# Reading a nanobody interface on eIF2α

A tyrosine on one of the target's helices meets three parts of a nanobody at once: the framework, CDR1 and CDR3. The target is the alpha subunit of translation initiation factor 2 (eIF2α) from Pyrococcus abyssi. All structures and binding outcomes here are computed predictions, not laboratory measurements.

Target: AREYPEEGEFVVATVKRIHNYGAFLELDEYPGKEAFMHISEVASTWVRNIRDYLKEGQKVVAKVIRVDPRKGHIDLSLRRVTQQQRKAKLQEFKRAQKAENLLKLAAEKLGKDFETAWREVWVPLEEEWGEVYAAFEDAAKDGIDVLKGHVPDEWLPVLKEIIDNYVEVPTVTIDAEFEITVPKPNGVEIIKEALIRARDRANKEKDVEVKFTYLGAPRYRIDITAPDYYKAEEVLESIAEEILRVIKEAGGEATLLRKEK

Starting nanobody: QVQLQESGGGLVQAGGSLRLSCAASGQIFTYFAMGWYRQAPGKEREFVATITSGGSTYYADSVKGRFTISRDNAKNTVYLQMNSLKPEDTAVYYCAADKAGYWFSWWPDEYDYWGQGTQVTVSS

Co-folded model of the target and the binder:
């Protein structure tokens, strides 16, 4: 654990005090460290009143623009953070907080203090996965045994319970389009039945979700959510084979249209 | 899985009061940030109030001073006391929970869990 942030690092900070010339913030990720944001760094436009932009107690994502460890000075900028950078940092921060809360619960259930949980579970998982919540997601996806050898065995049953209850399996979504025509008076009903049957069969698979959207004749969109791209593609191919076969047998025509990722 | 169930909605005259409750399953409740959102017909869902795991509260400007959020960790329940109700408060009110325990006023909340909603109708 670093004592000070690095220049250029994005941090979560809490506004502590506001003055006309700038604000003092606490660094949420660096306990005991206070930073300063000059009024010129609050927004890219002219800031007449700093209180129009900052409120005491507000949490922000800021960029570290200067660190002087000798004097303990840390300078922050809000205006130098893009919306994309802010979103990415906030997601990282929230995932770390979620993992910490789950580990606190695990420690409580096992009768251990959090310092022990941090040393025995957090540190090894952060080292190996880079992010503790990612380790929990892998365990949710592939089973608790992925953690074996990285944390003491006594943690595994309680972590399994908590991960099974509170961690969702990460998924991916792919999309494609079908062009489908059935030149019969009841063609629309034939198409709907084929799509519904294929969707319902695919949705019986664990962690797979298929959705069709009518885009206007003859176009239909399919969205497939699955644990990884290989599974998503497998499901798409299976559905396409079924749809093409059923529609052709009904006297229609179906074509799968793909977009390159 | 955490489940959230709202109750306490209904029809009330303008100027009246209602108290909404949201019961949560699971032992992890004390670590959640809990919130209330509402959605009127034809409008986007909007933030109403939140209470962090540490007990700090935040409110939308439109309800500040009239609504009070509170939590009872022993009962795994969050409450929204709504006073001085106005017709514009008419909406479906949703309970939400965030496992991170924090709230960011400038960040659209992506809460981990959502309730089914309870209807609140304020007649003029």
């Amino acid at each position: 654990a670093r004592e000070y942030p690095e220049e250029g690092e994005f941090v979560v900070a809490t506004v502590k005090r506001i003055h006309n010339y700038g604000a003092f913030l606490e660094l949420d990720e660096y306990p005991g460290k206070e930073a300063f944001m000059h009024i010129s760094e609050v927004a890219s436009t002219w800031v007449r009143n700093i209180r129009d932009y900052l409120k005491e107690g507000q949490k922000v994502v800021a960029k570290v623009i200067r660190v002087d460890p000798r004097k303990g000075h840390i300078d922050l900028s809000l205006r130098r953070v893009t919306q994309q950078q802010r979103k990415a940092k906030l997601q990282e921060f929230k995932r770390a907080q979620k993992a910490e809360n789950l580990l606190k619960l695990a420690a409580e259930k096992l009768g251990k203090d959090f310092e022990t949980a941090w040393r025995e579970v957090w540190v090894p998982l952060e080292e190996e996965w880079g992010e503790v919540y990612a380790a929990f997601e892998d365990a949710a996806k592939d089973g608790i045994d992925v953690l074996k050898g990285h944390v003491p065995d006594e943690w595994l049953p309680v972590l399994k319970e908590i991960i099974d209850n509170y961690v969702e399996v990460p998924t991916v979504t792919i999309d494609a389009e079908f062009e489908i025509t059935v030149p019969k008076p009841n063609g629309v009903e034939i198409i709907k039945e084929a799509l519904i049957r294929a969707r319902d069969r695919a949705n019986k698979e664990k962690d797979v979700e298929v959705k069709f959207t009518y885009l206007g004749a003859p176009r239909y969109r399919i969205d497939i959510t699955a644990p990884d791209y290989y599974k998503a593609e497998e499901v798409l191919e299976s559905i396409a084979e079924e749809i093409l076969r059923v529609i052709k047998e009904a006297g229609g025509e179906a074509t799968l249209l793909r977009k390159e990722k | 899985q955490v489940q959230l169930q709202e109750s306490g909605g209904g029809l009330v005259q303008a100027g009246g009061s209602l108290r909404l409750s949201c019961a949560a399953s699971g032992q992890i409740f004390t670590y959640f940030a809990m919130g209330w959102y509402r959605q009127a017909p034809g409008k986007e869902r909007e933030f109403v109030a939140t209470i962090t795991s540490g007990g700090s509260t935040y409110y939308a400007d439109s309800v500040k001073g009239r609504f009070t959020i509170s939590r009872d960790n022993a009962k795994n329940t969050v409450y929204l006391q709504m006073n001085s109700l106005k017709p514009e408060d008419t909406a479906v009110y949703y309970c939400a929970a965030d496992k991170a325990g924090y709230w960011f006023s400038w960040w659209p909340d992506e809460y981990d869990y959502w309730g089914q909603g309870t209807q609140v109708t304020v007649s003029s």

Numbering runs sequentially along each chain, without an antibody scheme. Every mutant is made from, and compared with, the baseline: the best binder so far.

## Tyrosine 31 to aspartate, alanine 100 to asparagine

In CDR1, Tyr31 rests against target Asn101 and Lys104; in CDR3, Ala100 touches target Lys94. Do these mutations damage the interface?

Result: Yes, predicted binding suffers badly. No reliable pose emerges, so contacts cannot tell us why.

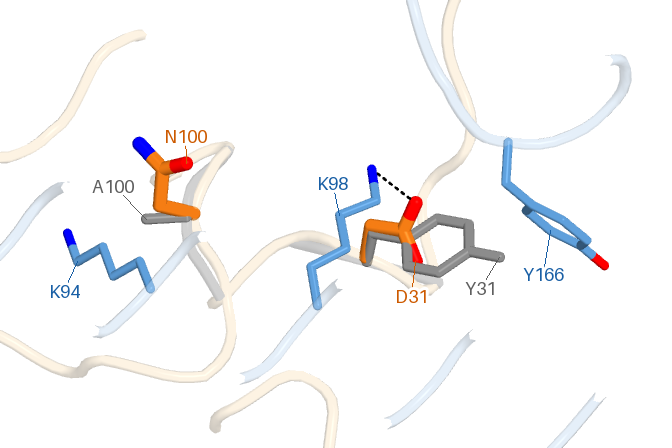
Tyrosine 31 to aspartate and alanine 100 to asparagine, with the old binder overlaid on the new pose: old side chains gray, new orange, and target Lys94, Lys98 and Tyr166 blue. Each close-up shows one of several predicted models, with close polar atoms joined by dashes; the description keeps to bonds found in a majority of the models.

## Alanine 100 to glutamine, tyrosine 102 to glutamine

Ala100 meets target Lys94, while its CDR3 neighbor Tyr102 lies against target Lys59, Phe93 and Gln97. Is predicted binding up, down or flat?

Result: Far down, with no dependable placement. Crowding at 100 or losing the aromatic ring could be responsible.

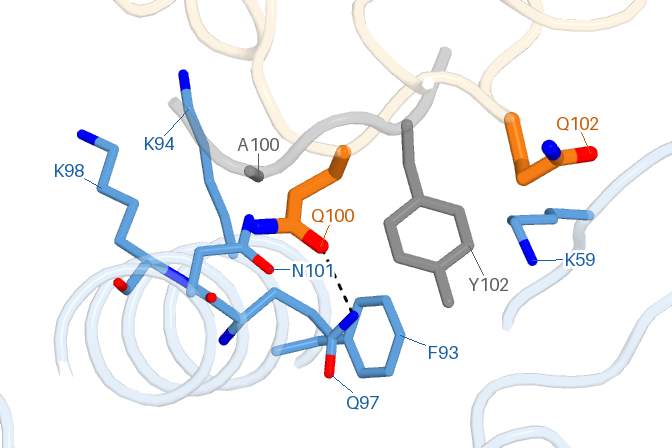
Alanine 100 and tyrosine 102 to glutamine, with target Lys59, Phe93 and Lys94.

## Isoleucine 28 to methionine, alanine 100 to glutamine

CDR1's Ile28 nestles against target Leu102, Leu105 and Tyr166, and binder Ala100 against target Lys94. Does this pair favor or disfavor binding?

Result: It strongly disfavors predicted binding, and the pose is again uncertain. All three mutants enlarge position 100, suggesting limited room, though none changes it alone.

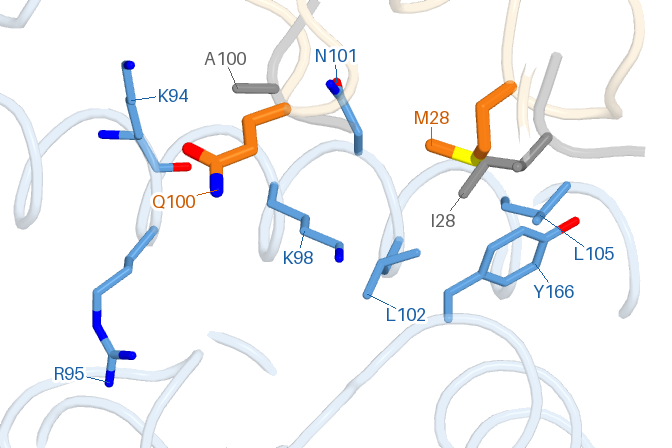
Isoleucine 28 to methionine and alanine 100 to glutamine, with target Lys94, Leu102 and Tyr166.

## Threonine 30 to arginine, tyrosine 31 to phenylalanine, alanine 100 to serine

CDR1's Thr30 has no steady partner. Binder Tyr31 and Ala100 cover target Asn101, Lys104 and Lys94. What do these mutations do to affinity?

Result: They raise predicted affinity greatly, and this mutant becomes the baseline. Arg30 forms a salt bridge with target Glu108, Phe31 keeps the ring's contacts, and Ser100 adds target Lys98. The charge pair plausibly helps, but credit cannot be divided.

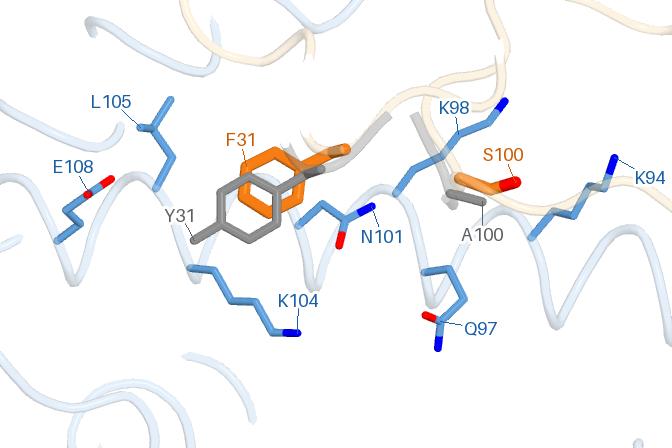
Tyrosine 31 to phenylalanine and alanine 100 to serine, with target Lys94, Lys98, Asn101 and Lys104.

## Arginine 30 to isoleucine, serine 105 to glutamine

Arg30 pairs with target Glu108; CDR3's Ser105 has no lasting contact. Is binding gained or reduced?

Result: Sharply reduced, in the prediction. Ile30 finds no partner, and Gln105 only grazes target Lys55, Gln58 and Lys59. The missing salt bridge is a likely cause.

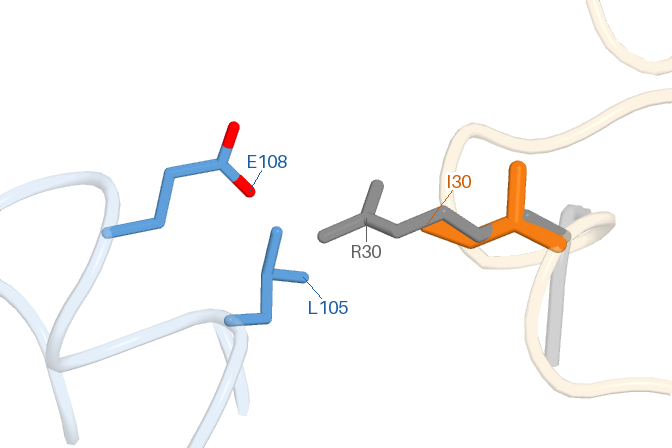
Arginine 30 to isoleucine, with target Leu105 and Glu108.

## Isoleucine 28 to valine, tryptophan 106 to tyrosine

Ile28 now touches target Leu102 and Tyr166; CDR3's Trp106 covers target Val61, Arg86 and Leu90. Is this mutant affinity-enhancing, affinity-reducing or neutral?

Result: Strongly affinity-reducing, as modelled. Val28 loses target Leu102, and the binder's first two residues lose their original contacts. Tyr106 hydrogen-bonds to the target backbone from Lys59 to Val61, apparently without compensating.

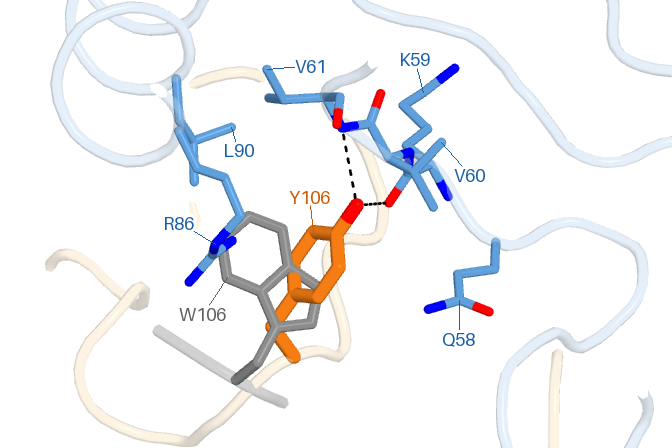
Tryptophan 106 to tyrosine, with target Lys59, Val60, Val61 and Arg86.

## Serine 105 to threonine, aspartate 112 to glutamate

Binder Ser105 is unengaged, while CDR3's Asp112 pairs with target Lys98. Do these conservative mutations harm the interface?

Result: Yes, binding is expected to suffer. Glu112 keeps the salt bridge and Thr105 brushes target Arg86, but binder Gln1 and Val2 let go of target Asn165 and Tyr166. Perhaps the longer acid shifts the binder.

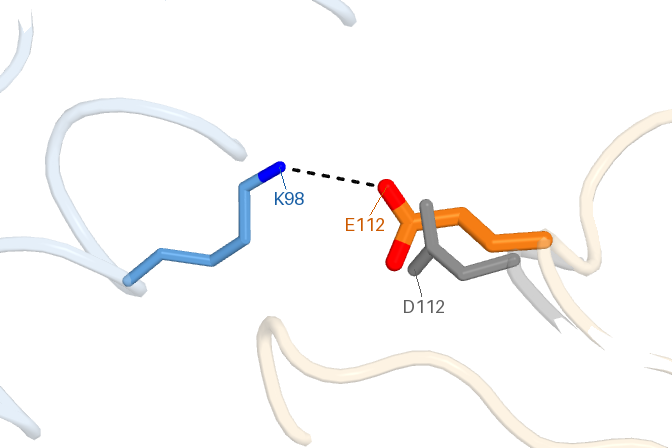
Aspartate 112 to glutamate, with target Lys98 and the old binder overlaid on the new pose.

## Lysine 99 to leucine, serine 105 to glutamate

CDR3's Lys99 leans on target Lys98 and hydrogen-bonds to target Asn101, Tyr133 and Tyr166; binder Ser105 remains free. Up, down or flat for predicted binding?

Result: Up, and both mutations join the baseline. Leu99 retains target Lys98 and its backbone bond to Asn101, trading the other bonds for contact with target Leu102. Glu105 has no steady partner. A neutral, hydrophobic side chain may better suit this lysine-rich helix.

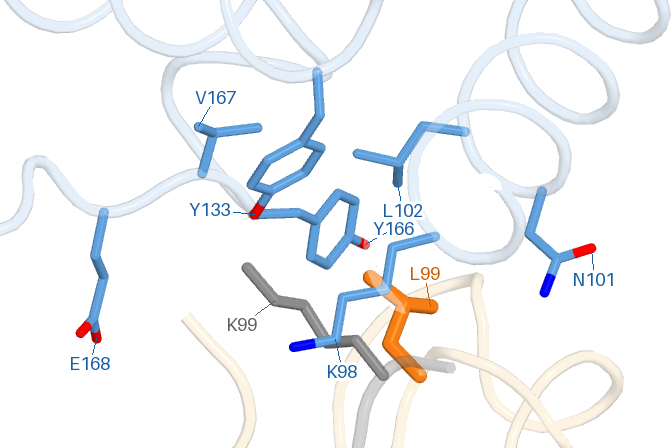
Lysine 99 to leucine, with target Lys98, Asn101 and Leu102.

## Glutamine 27 to asparagine, aspartate 112 to tyrosine

CDR1's Gln27 hydrogen-bonds to target Lys109 and Tyr166; binder Asp112 pairs with target Lys98. Is binding favored or disfavored?

Result: Disfavored, by prediction. Asn27 reaches only target Tyr166, and Tyr112 turns to target Glu168. Releasing both lysines probably outweighs the gains, including a salt bridge from binder Glu105 to target Lys55.

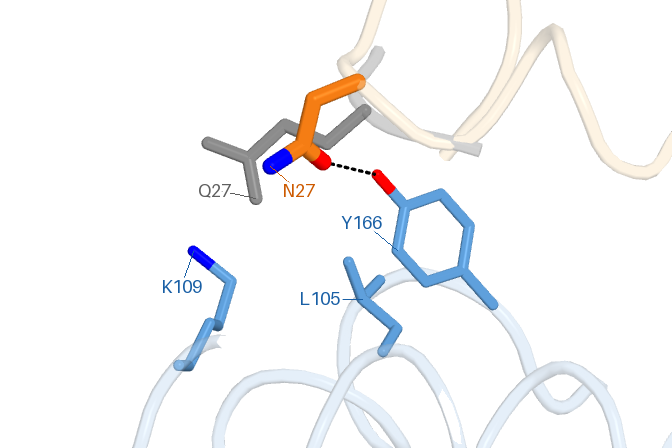
Glutamine 27 to asparagine, with target Lys109 and Tyr166.

## Glutamine 27 to serine, phenylalanine 31 to asparagine

Gln27 links target Lys109 and Tyr166; binder Phe31 lies across target Asn101 and Lys104. What happens to affinity?

Result: Computed affinity falls. Ser27 loses target Lys109, binder Asn31 loses target Lys104, and binder Arg30 loses its salt bridge. The smaller side chains may support CDR1 less well.

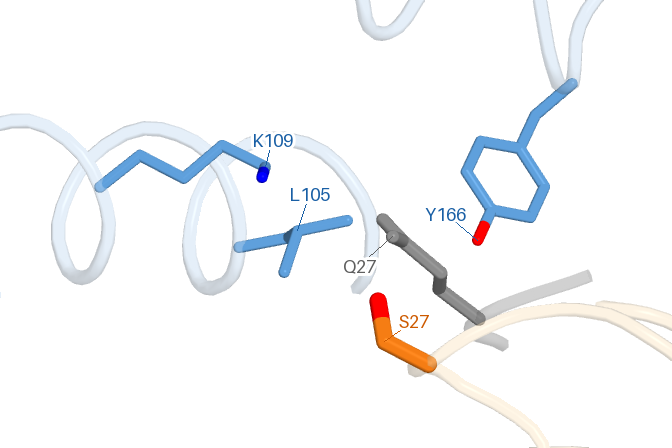
Glutamine 27 to serine, with target Lys109 and Tyr166.

## Phenylalanine 104 to tryptophan, tyrosine 113 to arginine

CDR3's Phe104 sits among target Val12, Lys59, Leu90, Phe93 and Lys94; the same loop's Tyr113 skims target Tyr166. Do we gain binding or lose it?

Result: Predicted binding is reduced. Trp104 keeps all but Lys94, and Arg113 pairs with target Glu168, but hydrogen bonds to target Asn165 and Tyr166 disappear. Either mutation might displace the binder.

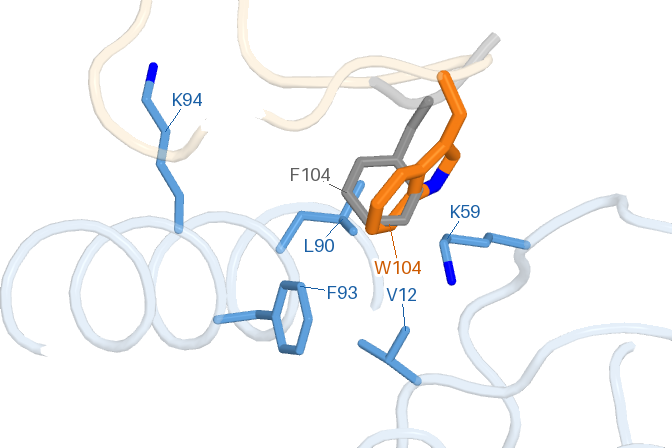
Phenylalanine 104 to tryptophan, with target Val12, Leu90 and Phe93.

## Glutamine 27 to aspartate, tryptophan 106 to glycine

Gln27 bonds to target Lys109 and Tyr166; binder Trp106 now spans target Lys59, Val60, Arg86 and Leu90. Would you call this mutant enhancing, reducing or neutral?

Result: Affinity-enhancing, as predicted, and it becomes the baseline. Asp27 forms a salt bridge with target Lys109 and a hydrogen bond with Tyr166. Gly106 scarcely reaches the surface, while binder Glu105 gains a backbone bond to target Arg86. Charge pairing, loop flexibility or both may help.

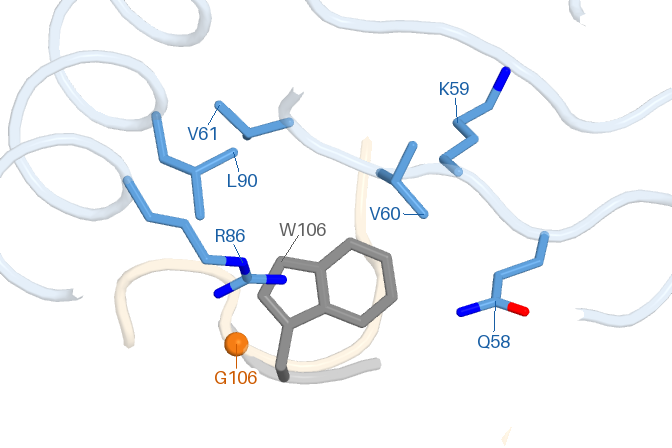
Tryptophan 106 to glycine, with target Lys59, Arg86 and Leu90.

## Phenylalanine 104 to arginine, tyrosine 111 to alanine

Phe104 presses against target Val12, Lys59 and Leu90; CDR3's Tyr111 just reaches target Lys94. Does this pair damage the interface?

Result: Yes, modelled binding suffers severely. Arg104 bonds to the backbone of target Gly57 but sits near the target's positive Lys55, and Ala111 makes no steady contact. Lost hydrophobic packing and charge repulsion are likely causes.

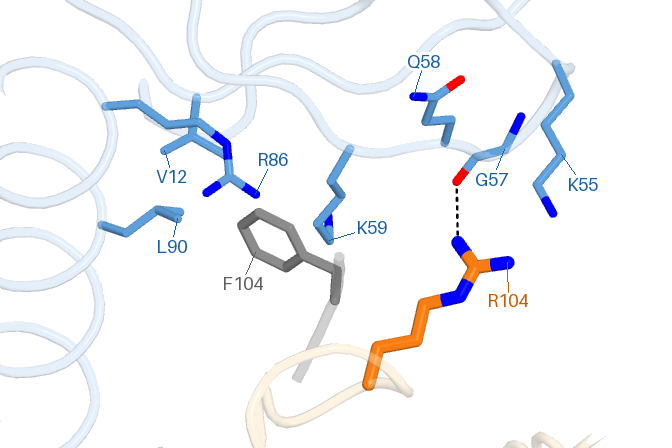
Phenylalanine 104 to arginine, with target Val12, Lys55, Gly57 and Leu90.

## Aspartate 27 to leucine, tyrosine 102 to valine

Asp27 holds target Lys109 and Tyr166; binder Tyr102 covers target Lys59, Phe93 and Gln97. Does predicted binding go up, go down or stay flat?

Result: Down. Leu27 merely brushes target Tyr166, and Val102 hardly reaches target Phe93 and Gln97. The lost salt bridge and the lost ring may each contribute.

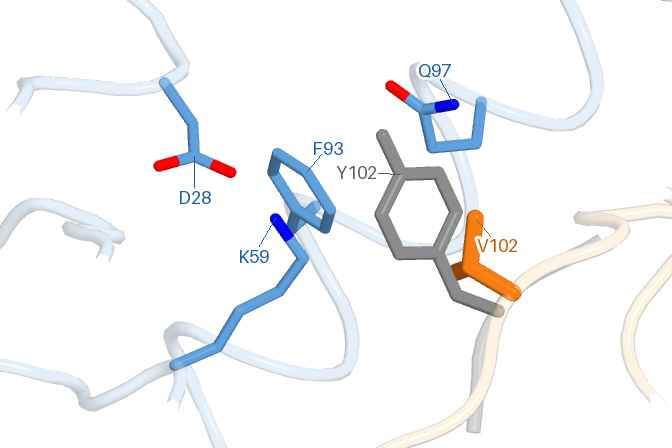
Tyrosine 102 to valine, with target Lys59, Phe93 and Gln97.

## What does this target want?

The best design, predicted to bind far better than the start, carries glutamine 27 to aspartate, threonine 30 to arginine, tyrosine 31 to phenylalanine, lysine 99 to leucine, alanine 100 to serine, serine 105 to glutamate and tryptophan 106 to glycine.

Final nanobody: QVQLQESGGGLVQAGGSLRLSCAASGDIFRFFAMGWYRQAPGKEREFVATITSGGSTYYADSVKGRFTISRDNAKNTVYLQMNSLKPEDTAVYYCAADLSGYWFEGWPDEYDYWGQGTQVTVSS

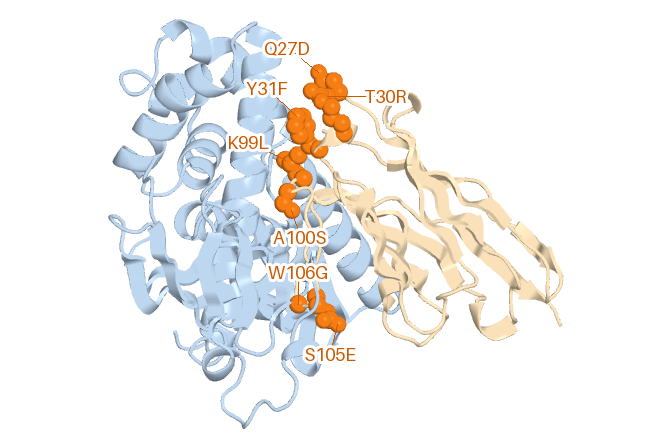
The final complex, with the target pale blue, the binder pale orange and the changed side chains as orange spheres.

Because mutations come in groups, each position's preference is an inference. The predictions favor complementary charges along the target's helical face: binder Asp27, Arg30, Asp98 and Asp112 opposite target Lys109, Glu108, Lys94 and Lys98, respectively. They also favor aliphatic side chains at binder positions 28 and 99, aromatic rings at 31 and 102, phenylalanine at 104 and something small at 100. Position 106 can do without a ring.

They argue against enlarging position 100, putting a positive charge at 104, or giving up those salt bridges and packed rings, even for new polar contacts elsewhere.